# Mutating an antibody against a BACON domain-containing protein

The target is a BACON domain-containing protein from Deinococcus ruber.

Target sequence: MPKQLSIQDAGGQPLASFDFGEVLPGTSSSNKALLITNTGDADIAAVSAWIEQTSIADGELKVTVGGVTITSTDQASATALGSLAVGVSLTGQAWFSVPADSVGVPVDTGMLRLRGV

Starting antibody Fv, each chain numbered sequentially: VH: EVQLVESGPSLVKPSQTLSLTCSVTGDSITSDNWNWIRKFPGNKLEFMGYIFLGGDTLYKPSLKSRISITRDTSKNQYFLQLNSVTAEDTATYYCARTPVSEYELAFAMDYWGQGTSVTVSS VL: DIQMTQTTSSLSASLGDGITISCRASQDISDFLNWYQQKPDGTVKLLIYYSDNLASGVPSRFSGSGSGTDYSLTISNLEQEDIATYFCQQFVRFPWTFGGGTKLEIK

In silico complex, binder last:
């Protein structure tokens, strides 16, 4: 695999999803650790990231990677994370915040997207 | 209480393979992440790599061509192999745990072995 | 790799004093920093994780602070058992890297 990014949890397992549990209006979940690793065999010159939110009014997925807060919600405005050599990882944190005026929903989600070139 | 004990030869000849064992008690090696660190003469610490609770590994890139970290889950042990050693590999070698069950301790090394001194010399 | 610098290689202080050990990163590490203590007998212990959180069993006379590239370990009311070398370590970007250590001696 020439260029490949993997998202892993703190235990190194491929991360398909985090379950943040019940998060009450006006609160945030506890943080979850993640790693973003170049698992390919070629260096990645630029990594970018954005978060696709289901609804900000019902809750918001928050992510930092390599000390950078991911504020972008689409690929066109993706947050730059810099280069990533083969076998190098960036440490991140993810949590879920629910606004105080949220009406609450049974399930709310967000999706972290990554692109490497 | 979690305890880690390094074992292996104290003297290895140049060009040979250094092989060390870390024996773990008080925790399962399939429940957390397990690290190898070395301390050179002059007090310089170097992180070498680690094995994740699921068995995948991550190695310092400069060592990747020479290093292997493996485990034996039935013995609750994990291992370091470092190939083609030279005098520059003379160091005290430590094994250490990174707990996965506590988010605030993720990627921190909370329990260390006491270290084993290895000299690479003819 | 991120370079971690502890410019003071050794300190000497009296029992009951307070001291501060500095650690500087070559780039912003956003509080992704741990502190370790290595006693003269070789025993290594985690003191502080995520810049300012005390590890289990660590006395409250230890504290961590800092942000960005500049971090500190403060030890108040020094005791004889605090004779050790102190290392910082970043965990924002693999490979993890350590500072060069600061040796504390008590007179």
């Amino acid at each position: 695999m020439p260029k490949q990014l993997s998202i892993q949890d703190a235990g190194g397992q491929p991360l398909a999803s985090f379950d943040f549990g019940e998060v009450l209006p006006g609160t945030s979940s506890s943080n979850k650790a993640l790693l973003i690793t170049n698992t390919g065999d070629a260096d990645i010159a630029a990594v970018s990231a954005w978060i696709e939110q289901t609804s900000i009014a019902d809750g918001e997925l928050k992510v930092t990677v390599g000390g950078v807060t991911i504020t972008s919600t689409d690929q066109a405005s993706a947050t730059a994370l810099g280069s990533l050599a083969v076998g190098v990882s960036l440490t991140g944190q993810a949590w879920f915040s629910v606004p105080a005026d949220s009406v609450g929903v049974p399930v709310d989600t967000g999706m972290l997207r990554l692109r490497g070139v | 209480e979690v305890q880690l004990v390094e074992s292996g030869p104290s003297l290895v000849k140049p060009s040979q393979t250094l092989s060390l064992t870390c024996s773990v008690t008080g925790d399962s090696i399939t429940s957390d992440n397990w690290n190898w660190i070395r301390k050179f003469p002059g007090n310089k610490l170097e992180f070498m790599g680690y094995i994740f609770l699921g068995g995948d590994t991550l190695y310092k890139p400069s060592l990747k061509s020479r290093i292997s970290i493996t485990r034996d889950t039935s013995k609750n042990q994990y291992f370091l192999q470092l190939n083609s050693v030279t005098a520059e590999d003379t160091a005290t070698y430590y094994c250490a745990r990174t707990p996965v069950s506590e988010y605030e301790l993720a990627f921190a090394m909370d329990y260390w072995g006491q270290g084993t001194s290895v000299t690479v010399s003819s | 790799d991120i370079q971690m610098t502890q410019t003071t290689s050794s300190l000497s202080a009296s029992l009951g004093d307070g001291i501060t050990i500095s650690c500087r990163a070559s780039q912003d590490i956003s509080d992704f920093l741990n502190w370790y203590q290595q006693k003269p007998d070789g025993t290594v212990k985690l003191l502080i994780y995520y810049s300012d959180n005390l590890a289990s069993g660590v006395p409250s006379r230890f504290s961590g602070s800092g942000s960005g590239t500049d971090y500190s370990l403060t030890i108040s009311n020094l005791e004889q058992e605090d004779i050790a070398t102190y290392f910082c370590q970043q965990f924002v970007r693999f490979p993890w890297t350590f500072g060069g250590g600061t040796k504390l001696e008590i007179k």

All structures and binding effects here are computed, not measured, and may be mistaken.

## Trial 1

Is heavy-chain Leu53 to Phe, with light-chain Tyr50 to Lys, an upgrade on the starting design?

Result: No, a large predicted downgrade. Originally, Leu53 in CDR-H2 rests against target Gly11, and Tyr50 in CDR-L2 grazes target Gln93. The variant has no reliable pose, so neither the added bulk nor the new charge can be singled out.

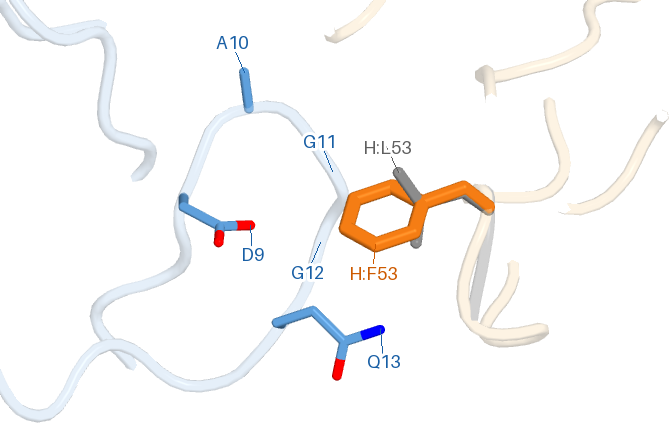
Heavy-chain Leu53 to Phe, overlaid on the earlier pose near target Asp9 to Gln13, with the old side chain gray, the new orange and target residues blue. Dashes in these pictures mark polar contacts in a single prediction; the discussion ignores those that don't recur across predictions.

## Trial 2

What are heavy-chain Asn33 to Ser and light-chain Tyr50 to Val likely to do to binding?

Result: Likely diminish it greatly. Asn33 in CDR-H1 hydrogen-bonds to the backbone of target Ala10, which the shorter serine may not reach. The variant cannot be placed with confidence, however, and losing the Tyr50 ring could also matter.

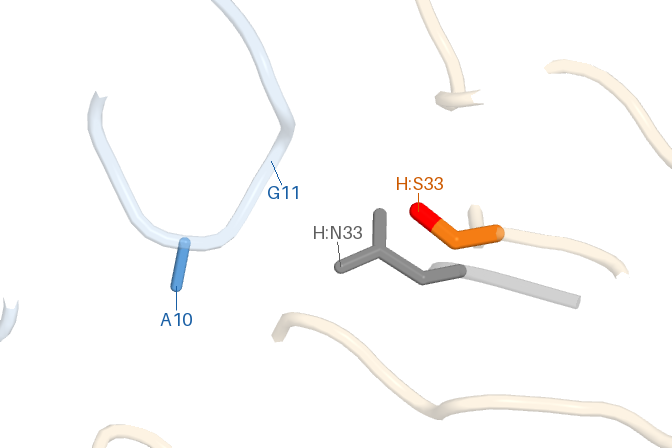
Heavy-chain Asn33 to Ser, beside target Ala10 and Gly11.

## Trial 3

Is binding gained or reduced with heavy-chain Leu53 to Tyr and Phe107 to Tyr?

Result: Sharply reduced, in the prediction, with no dependable pose. Phe107 in CDR-H3 sits against target Ala10, Ala33, Leu35 and Thr91, a mostly nonpolar patch where a hydroxyl might lack a partner. A ring at position 53 is also suspect, as in trial 1.

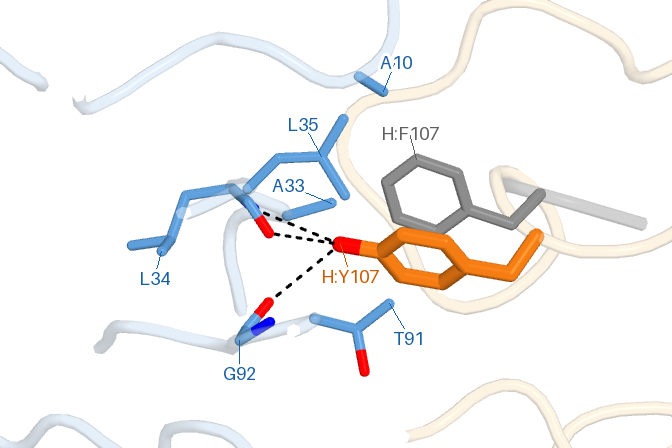
Heavy-chain Phe107 to Tyr, among target Ala10, Ala33, Leu35 and Thr91.

## Trial 4

Suppose heavy-chain Tyr103 to Pro were introduced. What would happen to binding?

Result: Probably little change at all. In CDR-H3, Tyr103 touches target Asn31 and Lys32, while proline keeps only Asn31. Light-chain Phe32 also loses touch with target Gln93. The tyrosine ring seems dispensable, but the starting design remains the best design so far.

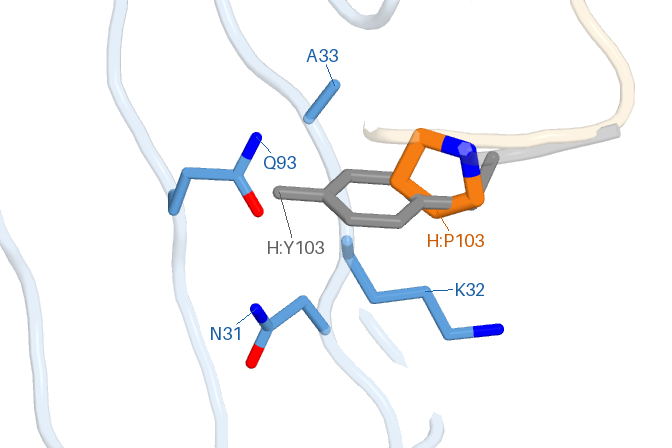
Heavy-chain Tyr103 to Pro, near target Asn31, Lys32 and Gln93.

## Trial 5

Does binding survive heavy-chain Phe52 to Asn and Phe107 to Asn intact?

Result: No, it is predicted to weaken severely. Phe52 in CDR-H2 covers target Gly11, Gly12 and Leu35, and Phe107 also meets Leu35. No credible pose emerges, plausibly because small polar amides cannot replace the rings' hydrophobic packing.

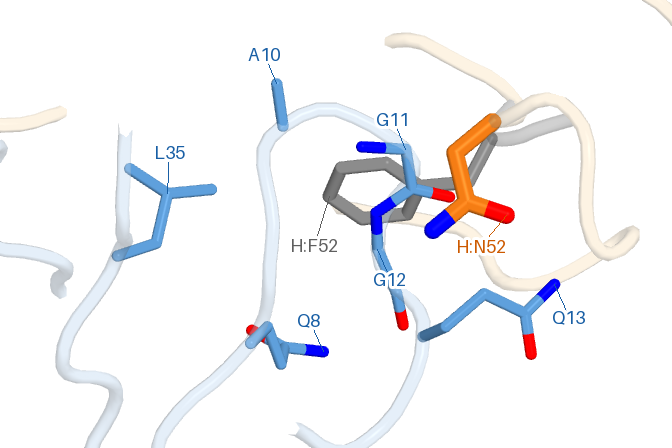
Heavy-chain Phe52 to Asn, overlaid on the earlier pose near target Gly11, Gly12 and Leu35.

## Trial 6

Is heavy-chain Phe52 to Tyr, with heavy-chain Val100 to Phe, an upgrade?

Result: No, a predicted downgrade. Tyr52 keeps target Gly11 and Gly12 but loses Leu35. In CDR-H3, Phe100 touches target Ala10 and Gly11 just as valine does, so its bulk reaches nothing new. Light-chain Arg93 also leaves target Val88. The lost hydrophobic contacts may explain the decline.

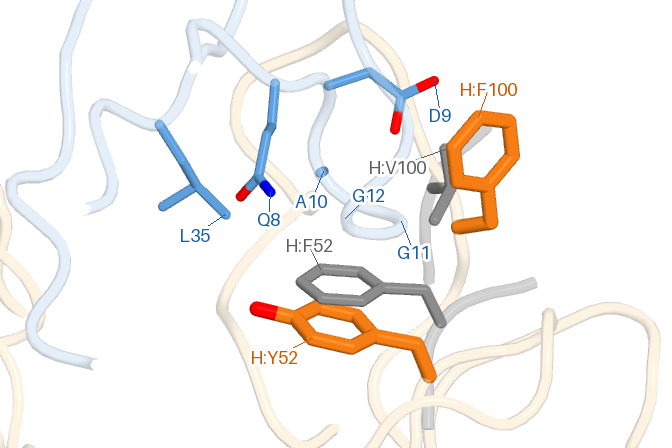
Heavy-chain Phe52 to Tyr and Val100 to Phe, near target Ala10, Gly11, Gly12 and Leu35.

## Trial 7

What are heavy-chain Phe52 to Leu and light-chain Phe32 to Tyr likely to do to binding?

Result: Likely diminish it substantially. Phe32 in CDR-L1 lies against target Thr91 and Gln93. Tyrosine adds a hydroxyl there, while Leu52 gives up a flat ring suited to the target's glycines. With the pose uncertain, the cause stays unresolved.

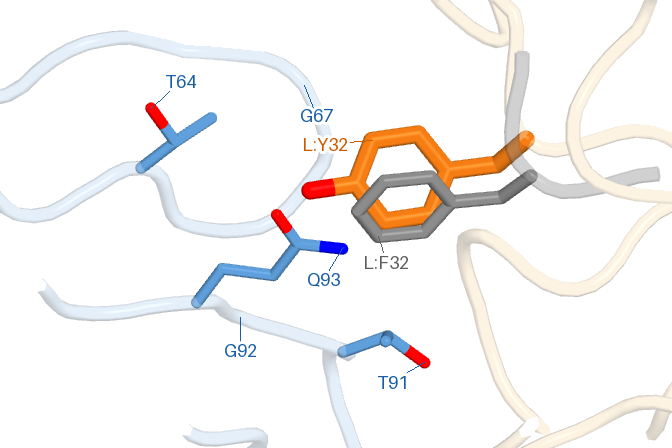
Light-chain Phe32 to Tyr, near target Thr64, Thr91 and Gln93.

## Trial 8

Is binding gained or reduced with light-chain Phe32 to Trp and Phe94 to Ile?

Result: Gained, according to the prediction. Trp32 leaves target Gln93 but spreads across Thr64, Gly66, Gly67, Thr91 and Gly92, where glycines expose backbone to a broad ring. Ile94 in CDR-L3 keeps the packing and backbone hydrogen bond with target Ser89, and adds Leu35 and Thr91.

Nearby, light-chain Val92 gains a hydrogen bond to target Thr91, Trp96 touches that same residue, and Pro95 takes up target Val88 as Arg93 releases it. Either mutation could drive the gain, and both enter the best design so far.

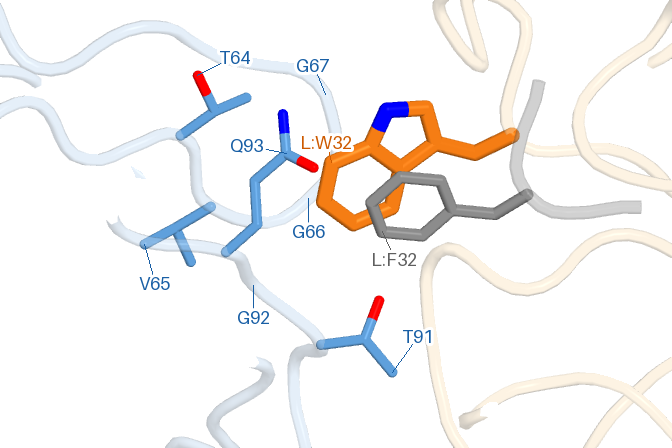
Light-chain Phe32 to Trp, beside target Thr64, Gly66, Gly67, Thr91 and Gly92.

## Trial 9

Suppose heavy-chain Gly54 to Ser were introduced. What would happen to binding?

Result: It would likely improve. Gly54 in CDR-H2 only brushes target Gly11 and Gln13. Serine packs against Gln13 and hydrogen-bonds to the Gly11 backbone through both its own backbone and its hydroxyl. A small hydrogen-bond donor appears to suit this exposed loop, and Ser54 is carried forward.

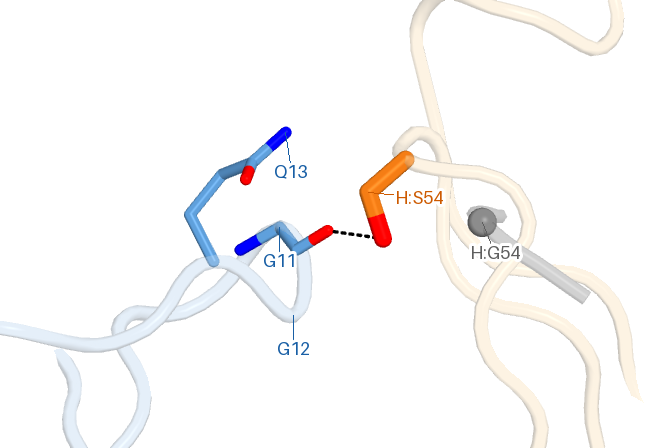
Heavy-chain Gly54 to Ser, beside target Gly11, Gly12 and Gln13.

## Trial 10

Does binding survive heavy-chain Phe52 to Leu and light-chain Val92 to Gln intact?

Result: No, it is expected to weaken. Gln92 in CDR-L3 keeps valine's contacts with target Gly66 and Thr91 and adds a hydrogen bond to the Gly66 backbone. However, Leu52 misses target Leu35, and light-chain Ile94 loses Leu35 and Thr91. The lost packing seems to outweigh the new bond and small gains along the heavy chain.

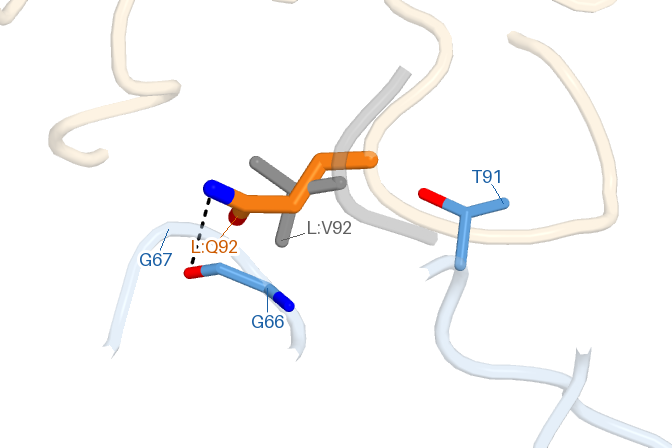
Light-chain Val92 to Gln, near target Gly66, Gly67 and Thr91.

## Trial 11

Is light-chain Arg93 to Tyr an upgrade?

Result: No, more of a predicted sidegrade. Arg93 in CDR-L3 hydrogen-bonds to the backbone of target Ser83 and touches Leu90. Tyrosine gives up the bond but lies against Leu84, Val88 and Leu90. The trade looks even, and Arg93 stays.

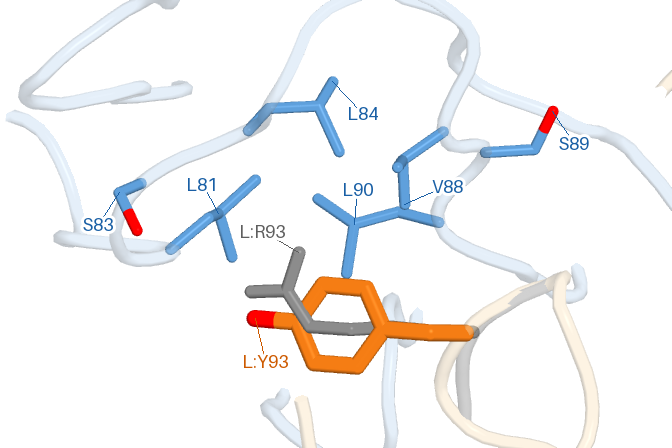
Light-chain Arg93 to Tyr, among target Ser83, Leu84, Val88 and Leu90.

## Trial 12

What are heavy-chain Leu58 to Gly and light-chain Val92 to Ser likely to do to binding?

Result: Likely diminish it greatly. Leu58 in CDR-H2 skims target Ser89, while glycine makes no lasting contact. Ser92 preserves valine's contacts, though light-chain Ile94 loses target Leu35. These modest changes hardly explain the drop; the larger side chains may help hold the loops in shape.

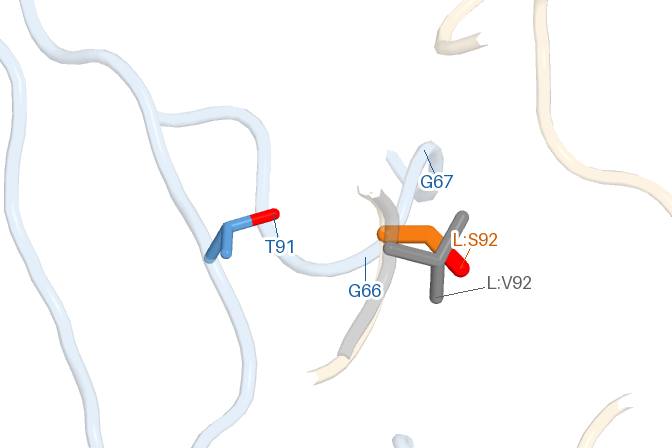
Light-chain Val92 to Ser, near target Gly66, Gly67 and Thr91.

## Trial 13

Is binding gained or reduced with light-chain Ser30 to Gly and Tyr50 to Arg?

Result: Predicted to be reduced. In the best design so far, Ser30 in CDR-L1 rests on target Gly67, and Tyr50 hydrogen-bonds to target Gln93. Both replacements merely graze those partners, and light-chain Ile94 loses target Thr91. Heavy-chain Val100 gains contact with target Gly11, apparently too little to compensate.

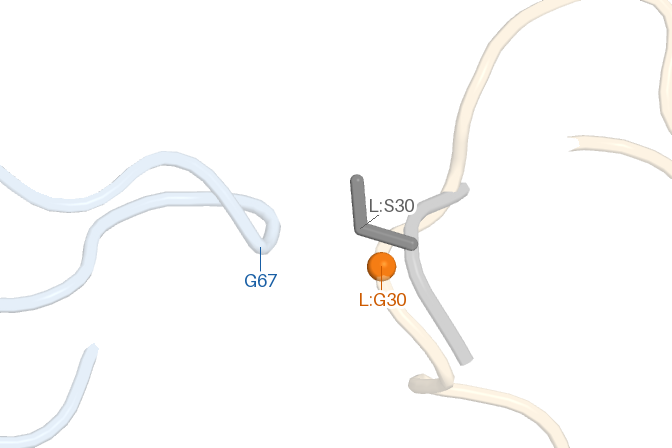
Light-chain Ser30 to Gly, beside target Gly67.

## Trial 14

Suppose heavy-chain Glu102 to Ser and Tyr103 to Pro were introduced together. What would happen to binding?

Result: It would likely improve. Neither residue at CDR-H3 position 102 touches the target consistently. Pro103 keeps target Asn31, drops Lys32 and now accepts a backbone hydrogen bond from Gln93. Proline alone makes little difference in trial 4, so removing the glutamate or the mutations adopted since may matter. Both mutations join the best design so far.

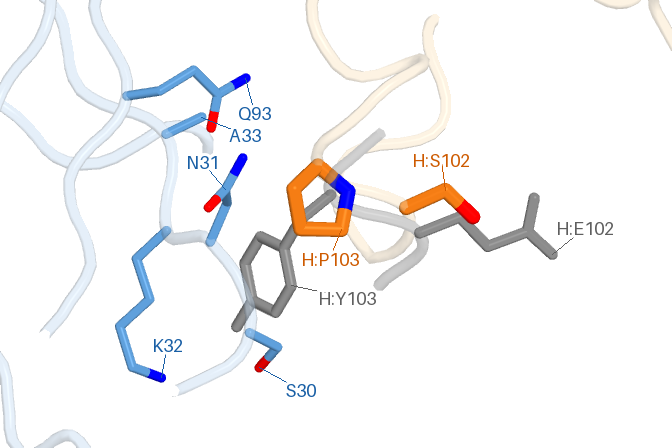
Heavy-chain Glu102 to Ser and Tyr103 to Pro, near target Asn31, Lys32 and Gln93.

## Trial 15

Does binding survive heavy-chain Ser54 to Asp and light-chain Pro95 to Val intact?

Result: No, it weakens sharply in the prediction. Ser54 by now hydrogen-bonds to the backbone of target Gly11 and Gly12. Aspartate, whose charged side chain cannot donate such bonds, retains only packing against Gln13. In CDR-L3, Val95 nearly loses proline's contact with target Val88, and neighboring Ile94 loses Leu35 and Thr91. Small gains elsewhere do not appear to offset this, and either mutation could be responsible.

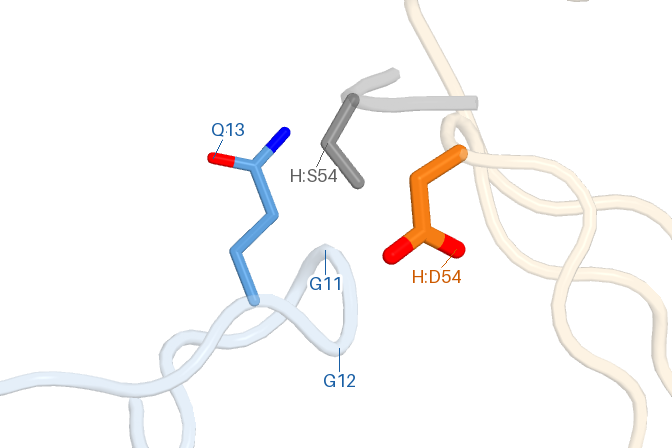
Heavy-chain Ser54 to Asp, beside target Gly11, Gly12 and Gln13.

## The best design overall

The design from trial 14 carries heavy-chain Ser54, Ser102 and Pro103, and light-chain Trp32 and Ile94. It is predicted to bind far better than the starting design, with a confidently modelled interface.

Final sequence: VH: EVQLVESGPSLVKPSQTLSLTCSVTGDSITSDNWNWIRKFPGNKLEFMGYIFLSGDTLYKPSLKSRISITRDTSKNQYFLQLNSVTAEDTATYYCARTPVSSPELAFAMDYWGQGTSVTVSS VL: DIQMTQTTSSLSASLGDGITISCRASQDISDWLNWYQQKPDGTVKLLIYYSDNLASGVPSRFSGSGSGTDYSLTISNLEQEDIATYFCQQFVRIPWTFGGGTKLEIK

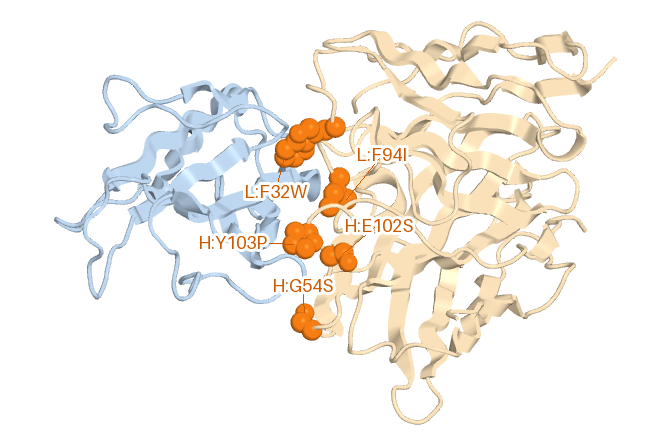
The whole final complex, with the target pale blue, the binder pale orange and side chains that differ from the start as orange spheres.

## What this target wants from a binder

Along the target's Ala10 to Gln13 loop, the predictions favor compact backbone-binding side chains: heavy-chain Asn33 and, most clearly, Ser54. Around target Leu35, they favor hydrophobic packing from heavy-chain Phe52 and Phe107 and light-chain Ile94.

On the target's Ser89 to Gln93 strand, they favor backbone hydrogen bonds from light-chain Phe91, Val92 and Ile94, with Pro95 against Val88 and a broad ring, light-chain Trp32, reaching across to Gly66 and Gly67. Light-chain Tyr50 and heavy-chain Pro103 supply hydrogen bonds to target Gln93. Light-chain position 93 accepts arginine or tyrosine.

The predictions disfavor replacing heavy-chain Phe52, Phe107 or light-chain Tyr50, putting rings at heavy-chain 53 or 100, and placing aspartate at heavy-chain 54. They also disfavor shrinking heavy-chain Asn33 or Leu58 or light-chain Ser30, and replacing light-chain Val92 or Pro95. All these cautions come from paired mutations, so each is tentative on its own.